# Substitutions in a minibinder against ribosomal protein uS19c

The target is small ribosomal subunit protein uS19c.

Target sequence: MTRSLKKNPFVANHLLRKIEKLNKKAEKEIIVTWSRASTIIPTMIGHTIAIHNGREHLPIYITDRMVGHKLGEFAPTLNFRGHAKNDNKSRR

Starting minibinder sequence: SEEALAKAREFLSDEEINKYLKIGEGYIERARREGVDSEEGAAELMEMYADELKELLKSYSEENRVKIVEALGTIAYDQLMELARSQ

Predicted structure:
Amino acid sequence: MTRSLKKNPFVANHLLRKIEKLNKKAEKEIIVTWSRASTIIPTMIGHTIAIHNGREHLPIYITDRMVGHKLGEFAPTLNFRGHAKNDNKSRR
Amino acid sequence: SEEALAKAREFLSDEEINKYLKIGEGYIERARREGVDSEEGAAELMEMYADELKELLKSYSEENRVKIVEALGTIAYDQLMELARSQ
């Protein structure tokens, strides 16, 4: 018996519909999204998606080897900044 | 979010900014009403807000429309994520 199950990938509904619409019309436009949690699926290949990283949107060209990963993996958050603003004093 | 407001002001009057922010407040209230408590739920509402903004901004060039949507969207996103974490 295995507890490991194939989970359904999350893709934001409006993002999915937008990609499907563009594919049907064979159009490419830059897609601005905040959905870092969306899983990259094959219908996204060839699109450029601008993914929010906490400060700006990074345009990322989607390739087939990215399928299965989340969009946020390709736009790492910039606000890590070493924990706290007083980071140079308390532990260091 | 003063950086985001400053960016929006490069393209929009204060009246336009307030109008578009009111629309974003509607999505935040929807998130509160529906009990949105996850990044995925917040992202769905952000995609809807961004689509509505793009429709309202169709008179702008694509480049400028993207910048405006990014600026206004960042303000709403910060509020949506704060709400989702608190619910």
């Amino acid at each position: 018996m295995t507890r490991s199950l194939k989970k359904n990938p999350f893709v934001a509904n409006h993002l999915l519909r937008k990609i499907e619409k563009l594919n049907k019309k064979a159009e490419k436009e830059i897609i601005v999204t905040w959905s870092r949690a969306s899983t990259i699926i094959p219908t996204m290949i060839g699109h450029t998606i601008a993914i929010h990283n906490g400060r700006e949107h990074l345009p990322i060209y989607i390739t087939d080897r990215m399928v299965g990963h989340k969009l946020g993996e390709f736009a790492p958050t910039l606000n890590f900044r070493g924990h706290a603003k007083n980071d140079n004093k308390s532990r260091r | 979010s003063e950086e985001a407001l400053a960016k929006a002001r490069e393209f929009l009057s204060d009246e336009e900014i307030n109008k578009y922010l009111k629309i974003g407040e509607g999505y935040i209230e929807r998130a509160r009403r529906e009990g949105v408590d996850s990044e995925e739920g917040a992202a769905e509402l952000m995609e809807m807000y961004a689509d509505e903004l793009k429709e309202l901004l169709k008179s702008y060039s694509e480049e400028n429309r993207v910048k405006i949507v990014e600026a206004l969207g960042t303000i709403a996103y910060d509020q949506l994520m704060e709400l989702a974490r608190s619910q």

Every structure and outcome here is a model's prediction, and none has been measured in an experiment.

1. E47H is flagged for a possible loss of predicted affinity. In the starting design, E47 on the binder's third helix lies against target H14, L15 and T33, and hydrogen bonds to T33 and the backbone of W34. The histidine candidate cannot be placed reliably, perhaps because its ring cannot reproduce the carboxylate's bonds.

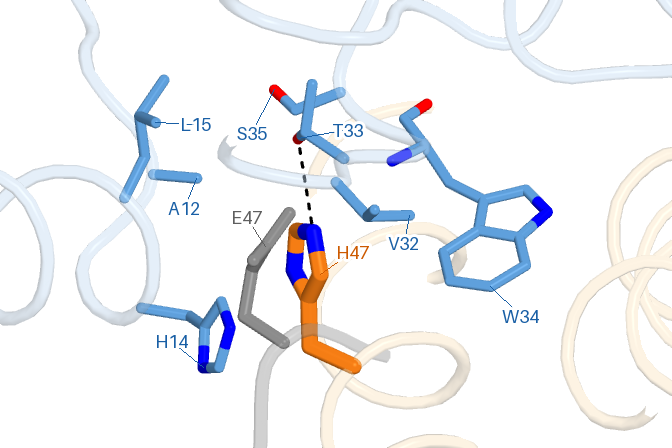
E47H, with the old side chain in gray, the new one in orange, and target residues including H14, T33 and W34 in blue. Dashes in these pictures mark polar contacts in a single prediction; the description keeps to bonds found in a majority of the models.

2. Introduced into the binder, E39I compromises predicted affinity. E39, also on helix 3, only grazes target R36 and A37, yet isoleucine leaves the binding geometry uncertain. Losing a negative charge near the arginine could matter, but such light contacts do not settle the cause.

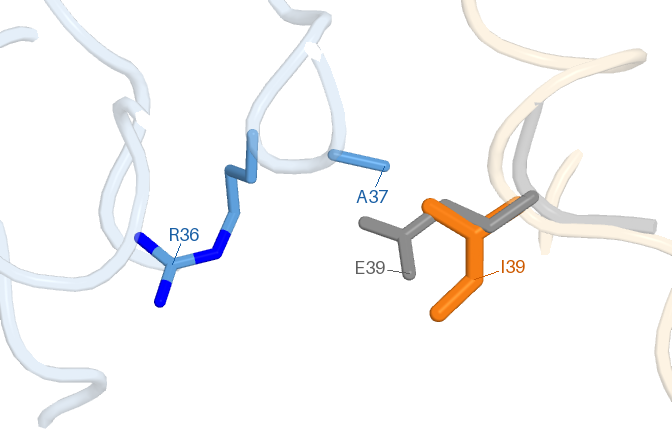
E39I beside target R36 and A37.

3. With E47I, engagement of the target is predicted to wane. Isoleucine's side chain cannot make glutamate's hydrogen bonds to target T33 and the W34 backbone, and no dependable arrangement of the complex emerges. Together with the histidine result, this suggests that the site prefers a carboxylate.

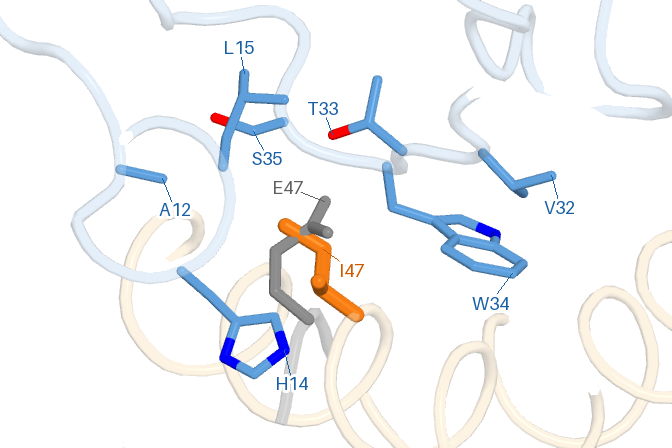
E47I among target residues including H14, L15, T33 and W34.

4. The predicted outcome of E40A is essentially no change in engagement. Glutamate rests on target loop residues F10 and A37, while alanine keeps only F10, and a few contacts shift elsewhere. The long acidic side chain appears dispensable, but removing it brings no advantage, so the starting sequence remains the working design.

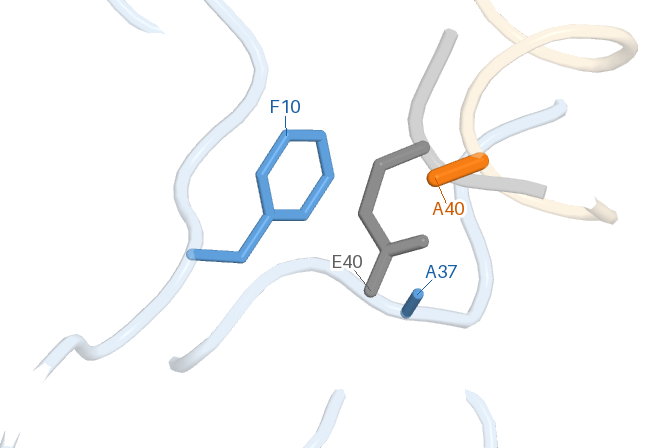
E40A with target F10 and A37.

5. If A50L is engineered into this binder, the target is expected to find it a looser partner. A50 on helix 3 just brushes target W34, and with leucine the model cannot settle on a placement. There may be too little room beside the tryptophan for a larger side chain.

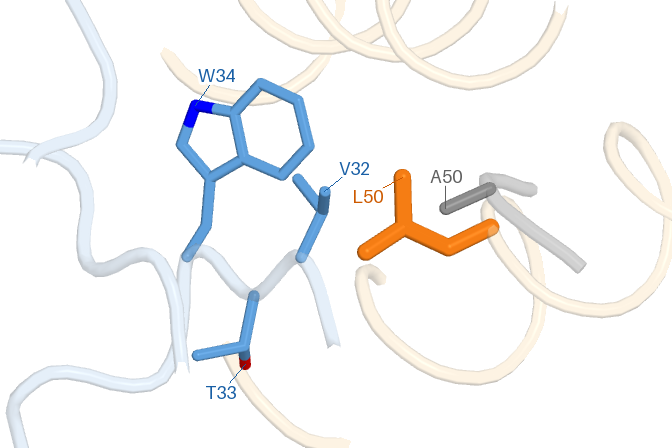
A50L near target V32, T33 and W34.

6. E44L is flagged for a possible drop in predicted affinity. E44 lies against target A12 and N13 and hydrogen bonds to the N13 backbone. Leucine's side chain cannot form that bond, which may be why this candidate has no reliable bound structure.

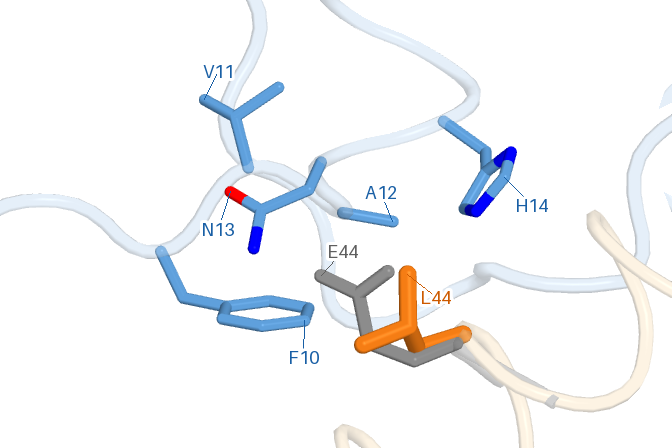
E44L laid onto the earlier design's pose, with target F10, V11, A12, N13 and H14.

7. Introduced into helix 4, V66L conserves predicted affinity. Valine and leucine both make hydrophobic contact with target V32. Elsewhere, binder A50 gains contact with target W34 and binder D51 bonds to target H14, while binder E44 stops resting on target N13. With no net benefit, the substitution is set aside.

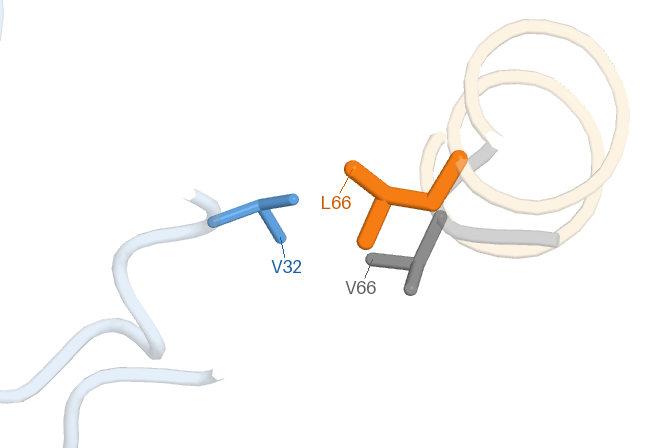
V66L next to target V32.

8. For the A43T candidate, modelled engagement weakens. The methyl group of A43 sits against target S35, whereas the threonine version finds no convincing fit. A branched side chain probably crowds this close approach, and threonine is also less favorable in a helix.

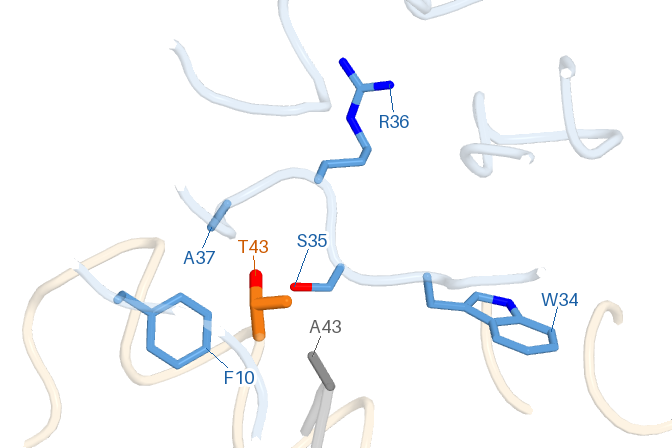
A43T among target residues including F10, W34 and S35.

9. The computed outcome of Y77H is no real change. Tyrosine on helix 4 touches target W34 and H52, and the smaller histidine ring retains only W34. The H52 contact therefore seems to contribute little here. The working design keeps Y77.

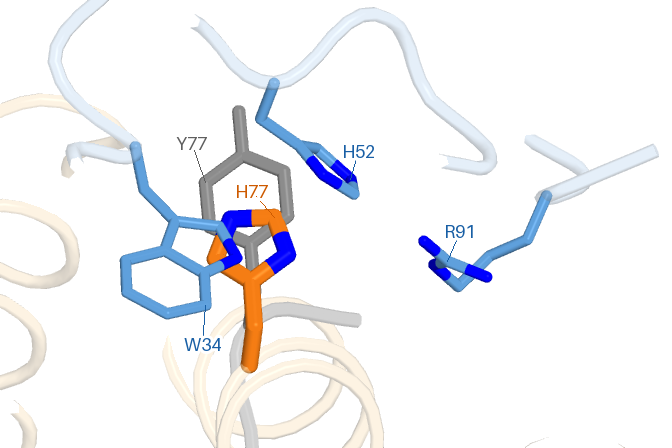
Y77H with target W34, H52 and R91.

10. If E70K is built in, the target is expected to find the binder a largely unchanged partner. Lysine keeps glutamate's contact with target H57 and adds target V32, which binder V66 lets go. Tolerance of a charge reversal suggests that charge matters little at this spot. The substitution is not kept.

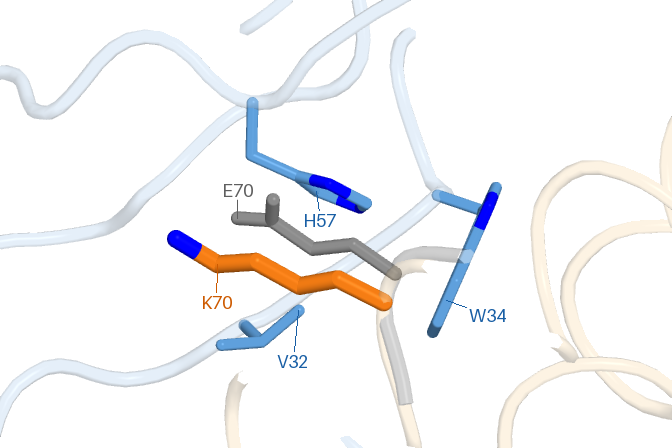
E70K near target V32, W34 and H57.

11. M46A is flagged for a large gain in predicted affinity. Alanine still touches target W34, as methionine does, but now binder A43 and A50 also meet that tryptophan, and binder E47 adds a hydrogen bond to the backbone of target S35. Helix 4 gives up some contacts at V66, V69 and Y77. Removing bulk plausibly lets helix 3 settle closer around the indole ring. This candidate becomes the working design.

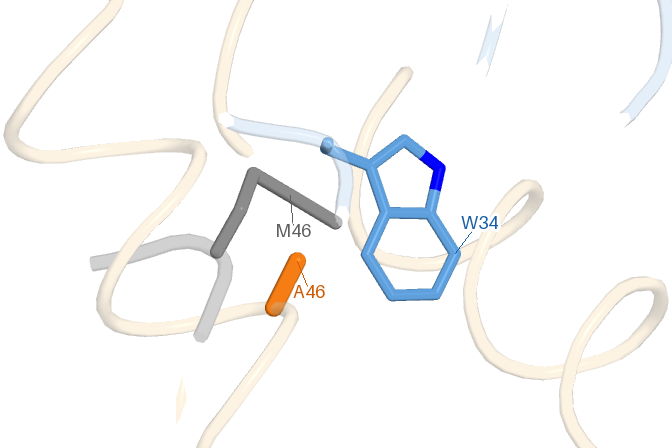
M46A beside target W34.

12. Introduced into the new working design, K54M severely compromises predicted affinity. K54 forms a salt bridge with target E29 and a hydrogen bond to the backbone of target I30. Methionine still reaches E29 but makes neither interaction, and binder T74 loses a hydrogen bond to target W34. The two side chains are similar in size, so lysine's charged tip appears to be what counts.

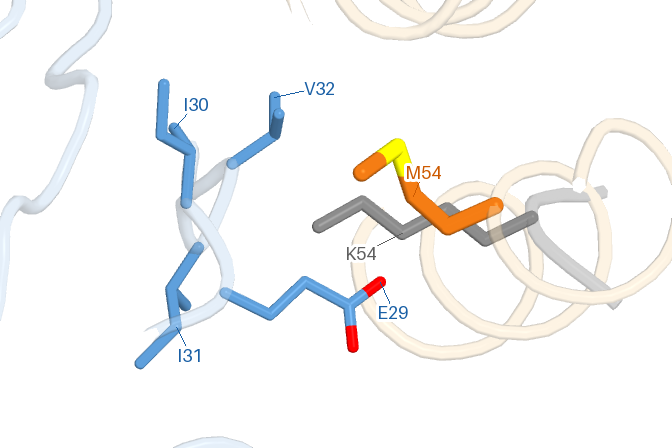
K54M with target E29, I30, I31 and V32.

13. With E47D, engagement is predicted to intensify. Aspartate preserves the hydrogen bonds to target T33 and the W34 backbone, though it gives up the S35 bond and the packing against H14 and W34. Binder Y77 also regains target H52. Unlike histidine and isoleucine, aspartate retains the carboxylate, and its shorter reach may suit a closely seated helix. E47D joins M46A in the working design.

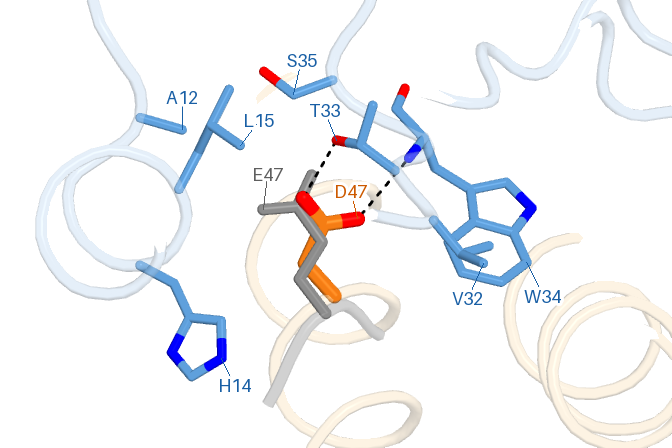
E47D among target residues including H14, T33, W34 and S35.

14. The modelled outcome of E63I is about the same engagement. E63 on helix 4 has no consistent contact with the target, and isoleucine only skims target I30. Despite some rearrangement elsewhere, the position looks too peripheral for a hydrophobic group to help, and E63 stays.

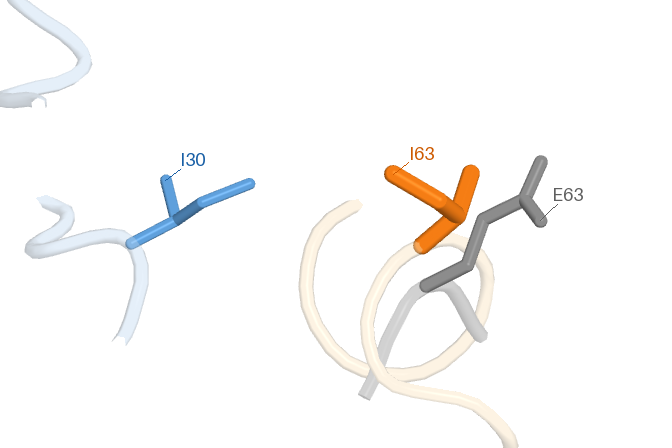
E63I near target I30.

15. If D51Q is engineered in, the target is expected to find the binder a looser partner. D51 hydrogen bonds to target H14 and forms a salt bridge with target K18. Neutral glutamine merely leans on K18, and binder E44 also loses its packing against target H14. The missing polar interactions are the likely cost, and D51 is retained.

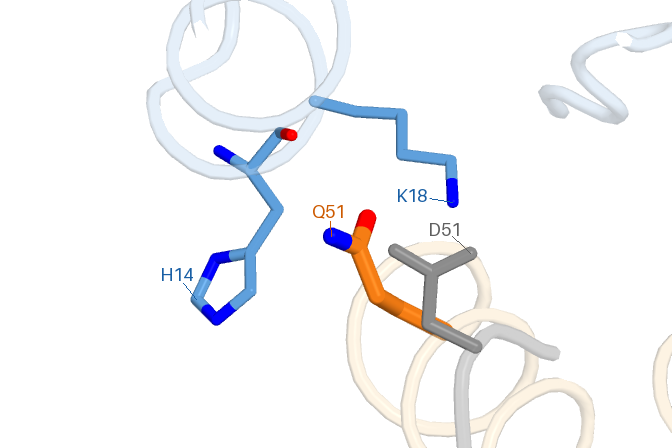
D51Q with target H14 and K18.

16. V66T is flagged as possibly neutral for predicted affinity. In the working design, valine rests against target I30, whereas the similarly shaped but polar threonine only grazes target V32. As with leucine earlier, the position seems tolerant, and the substitution is not carried forward.

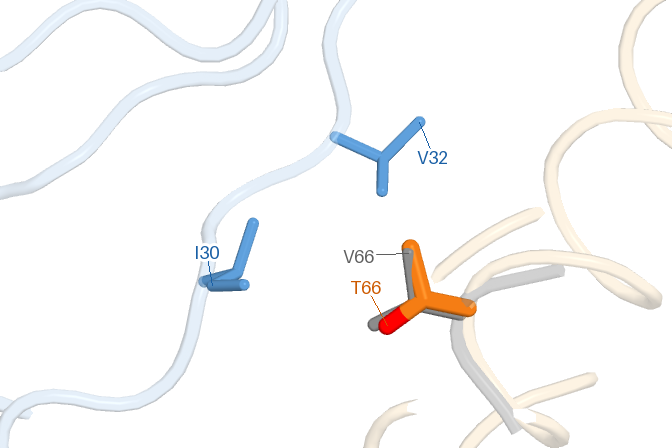
V66T beside target I30 and V32.

17. Introduced again, now alongside M46A and E47D, E40A conserves predicted affinity. Both side chains touch target F10. Binder E44 gains packing and a backbone hydrogen bond with target N13, but no clear advantage follows, so E40 remains.

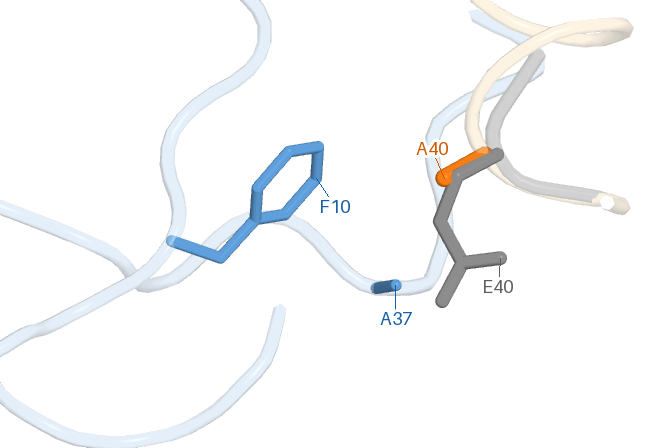
E40A with target F10 and A37 drawn nearby.

18. With E70S, computed engagement strengthens. Glutamate lies against target V32 and H57, while serine releases V32, stays against H57 and hydrogen bonds to it. Binder E44 also gains contacts with target N13, but those appear in the previous candidate without benefit. The H57 bond, which neither glutamate nor lysine makes, is thus the likelier explanation. E70S is kept.

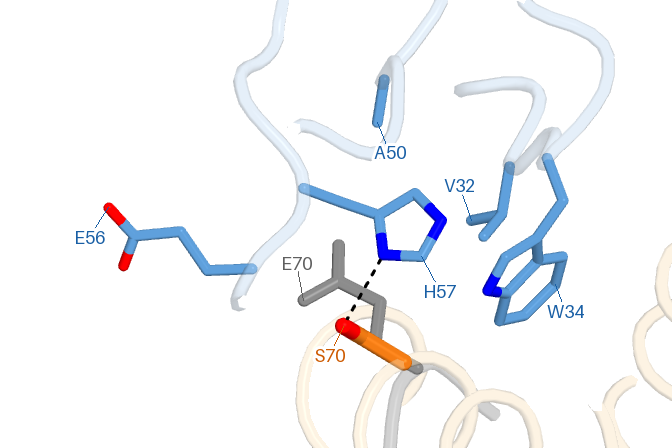
E70S among target residues including V32, W34, E56 and H57.

The best design of the series carries M46A, E47D and E70S, and it is predicted to bind far better than the start, with a confidently modelled interface.

Final sequence: SEEALAKAREFLSDEEINKYLKIGEGYIERARREGVDSEEGAAELADMYADELKELLKSYSEENRVKIVSALGTIAYDQLMELARSQ

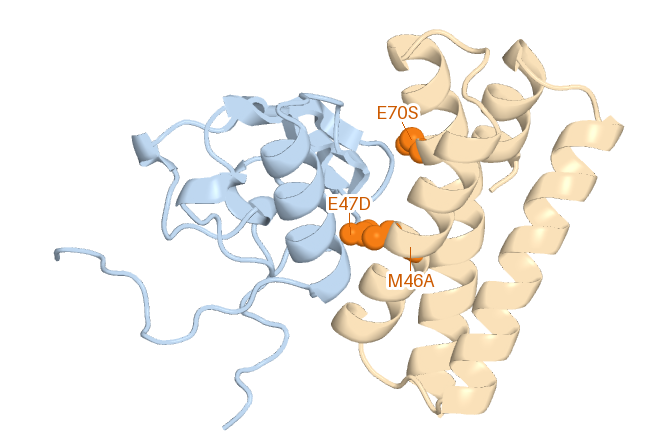
The whole final complex, with the target in pale blue, the binder in pale orange and the side chains that differ from the start as orange spheres.

The predictions favor a binder whose third helix fits closely against target W34 and S35, with alanines at binder positions 43, 46 and 50. Polar groups anchor that helix. Binder E44 bonds to the backbone of target N13 and H14, and a carboxylate at position 47, preferably aspartate, bonds to target T33 and the W34 backbone. Farther along, binder D51 pairs with target H14 and K18, and binder K54 with target E29 and the I30 backbone.

On helix 4, the predictions favor a small hydrogen-bonding serine at position 70, facing target H57. Binder positions 40, 63, 66 and 77 tolerate the substitutions tried. The changes to avoid, by these predictions, are added bulk at 43, 46 or 50, isoleucine at 39, and the loss of the charged, hydrogen-bonding side chains at 44, 47, 51 and 54.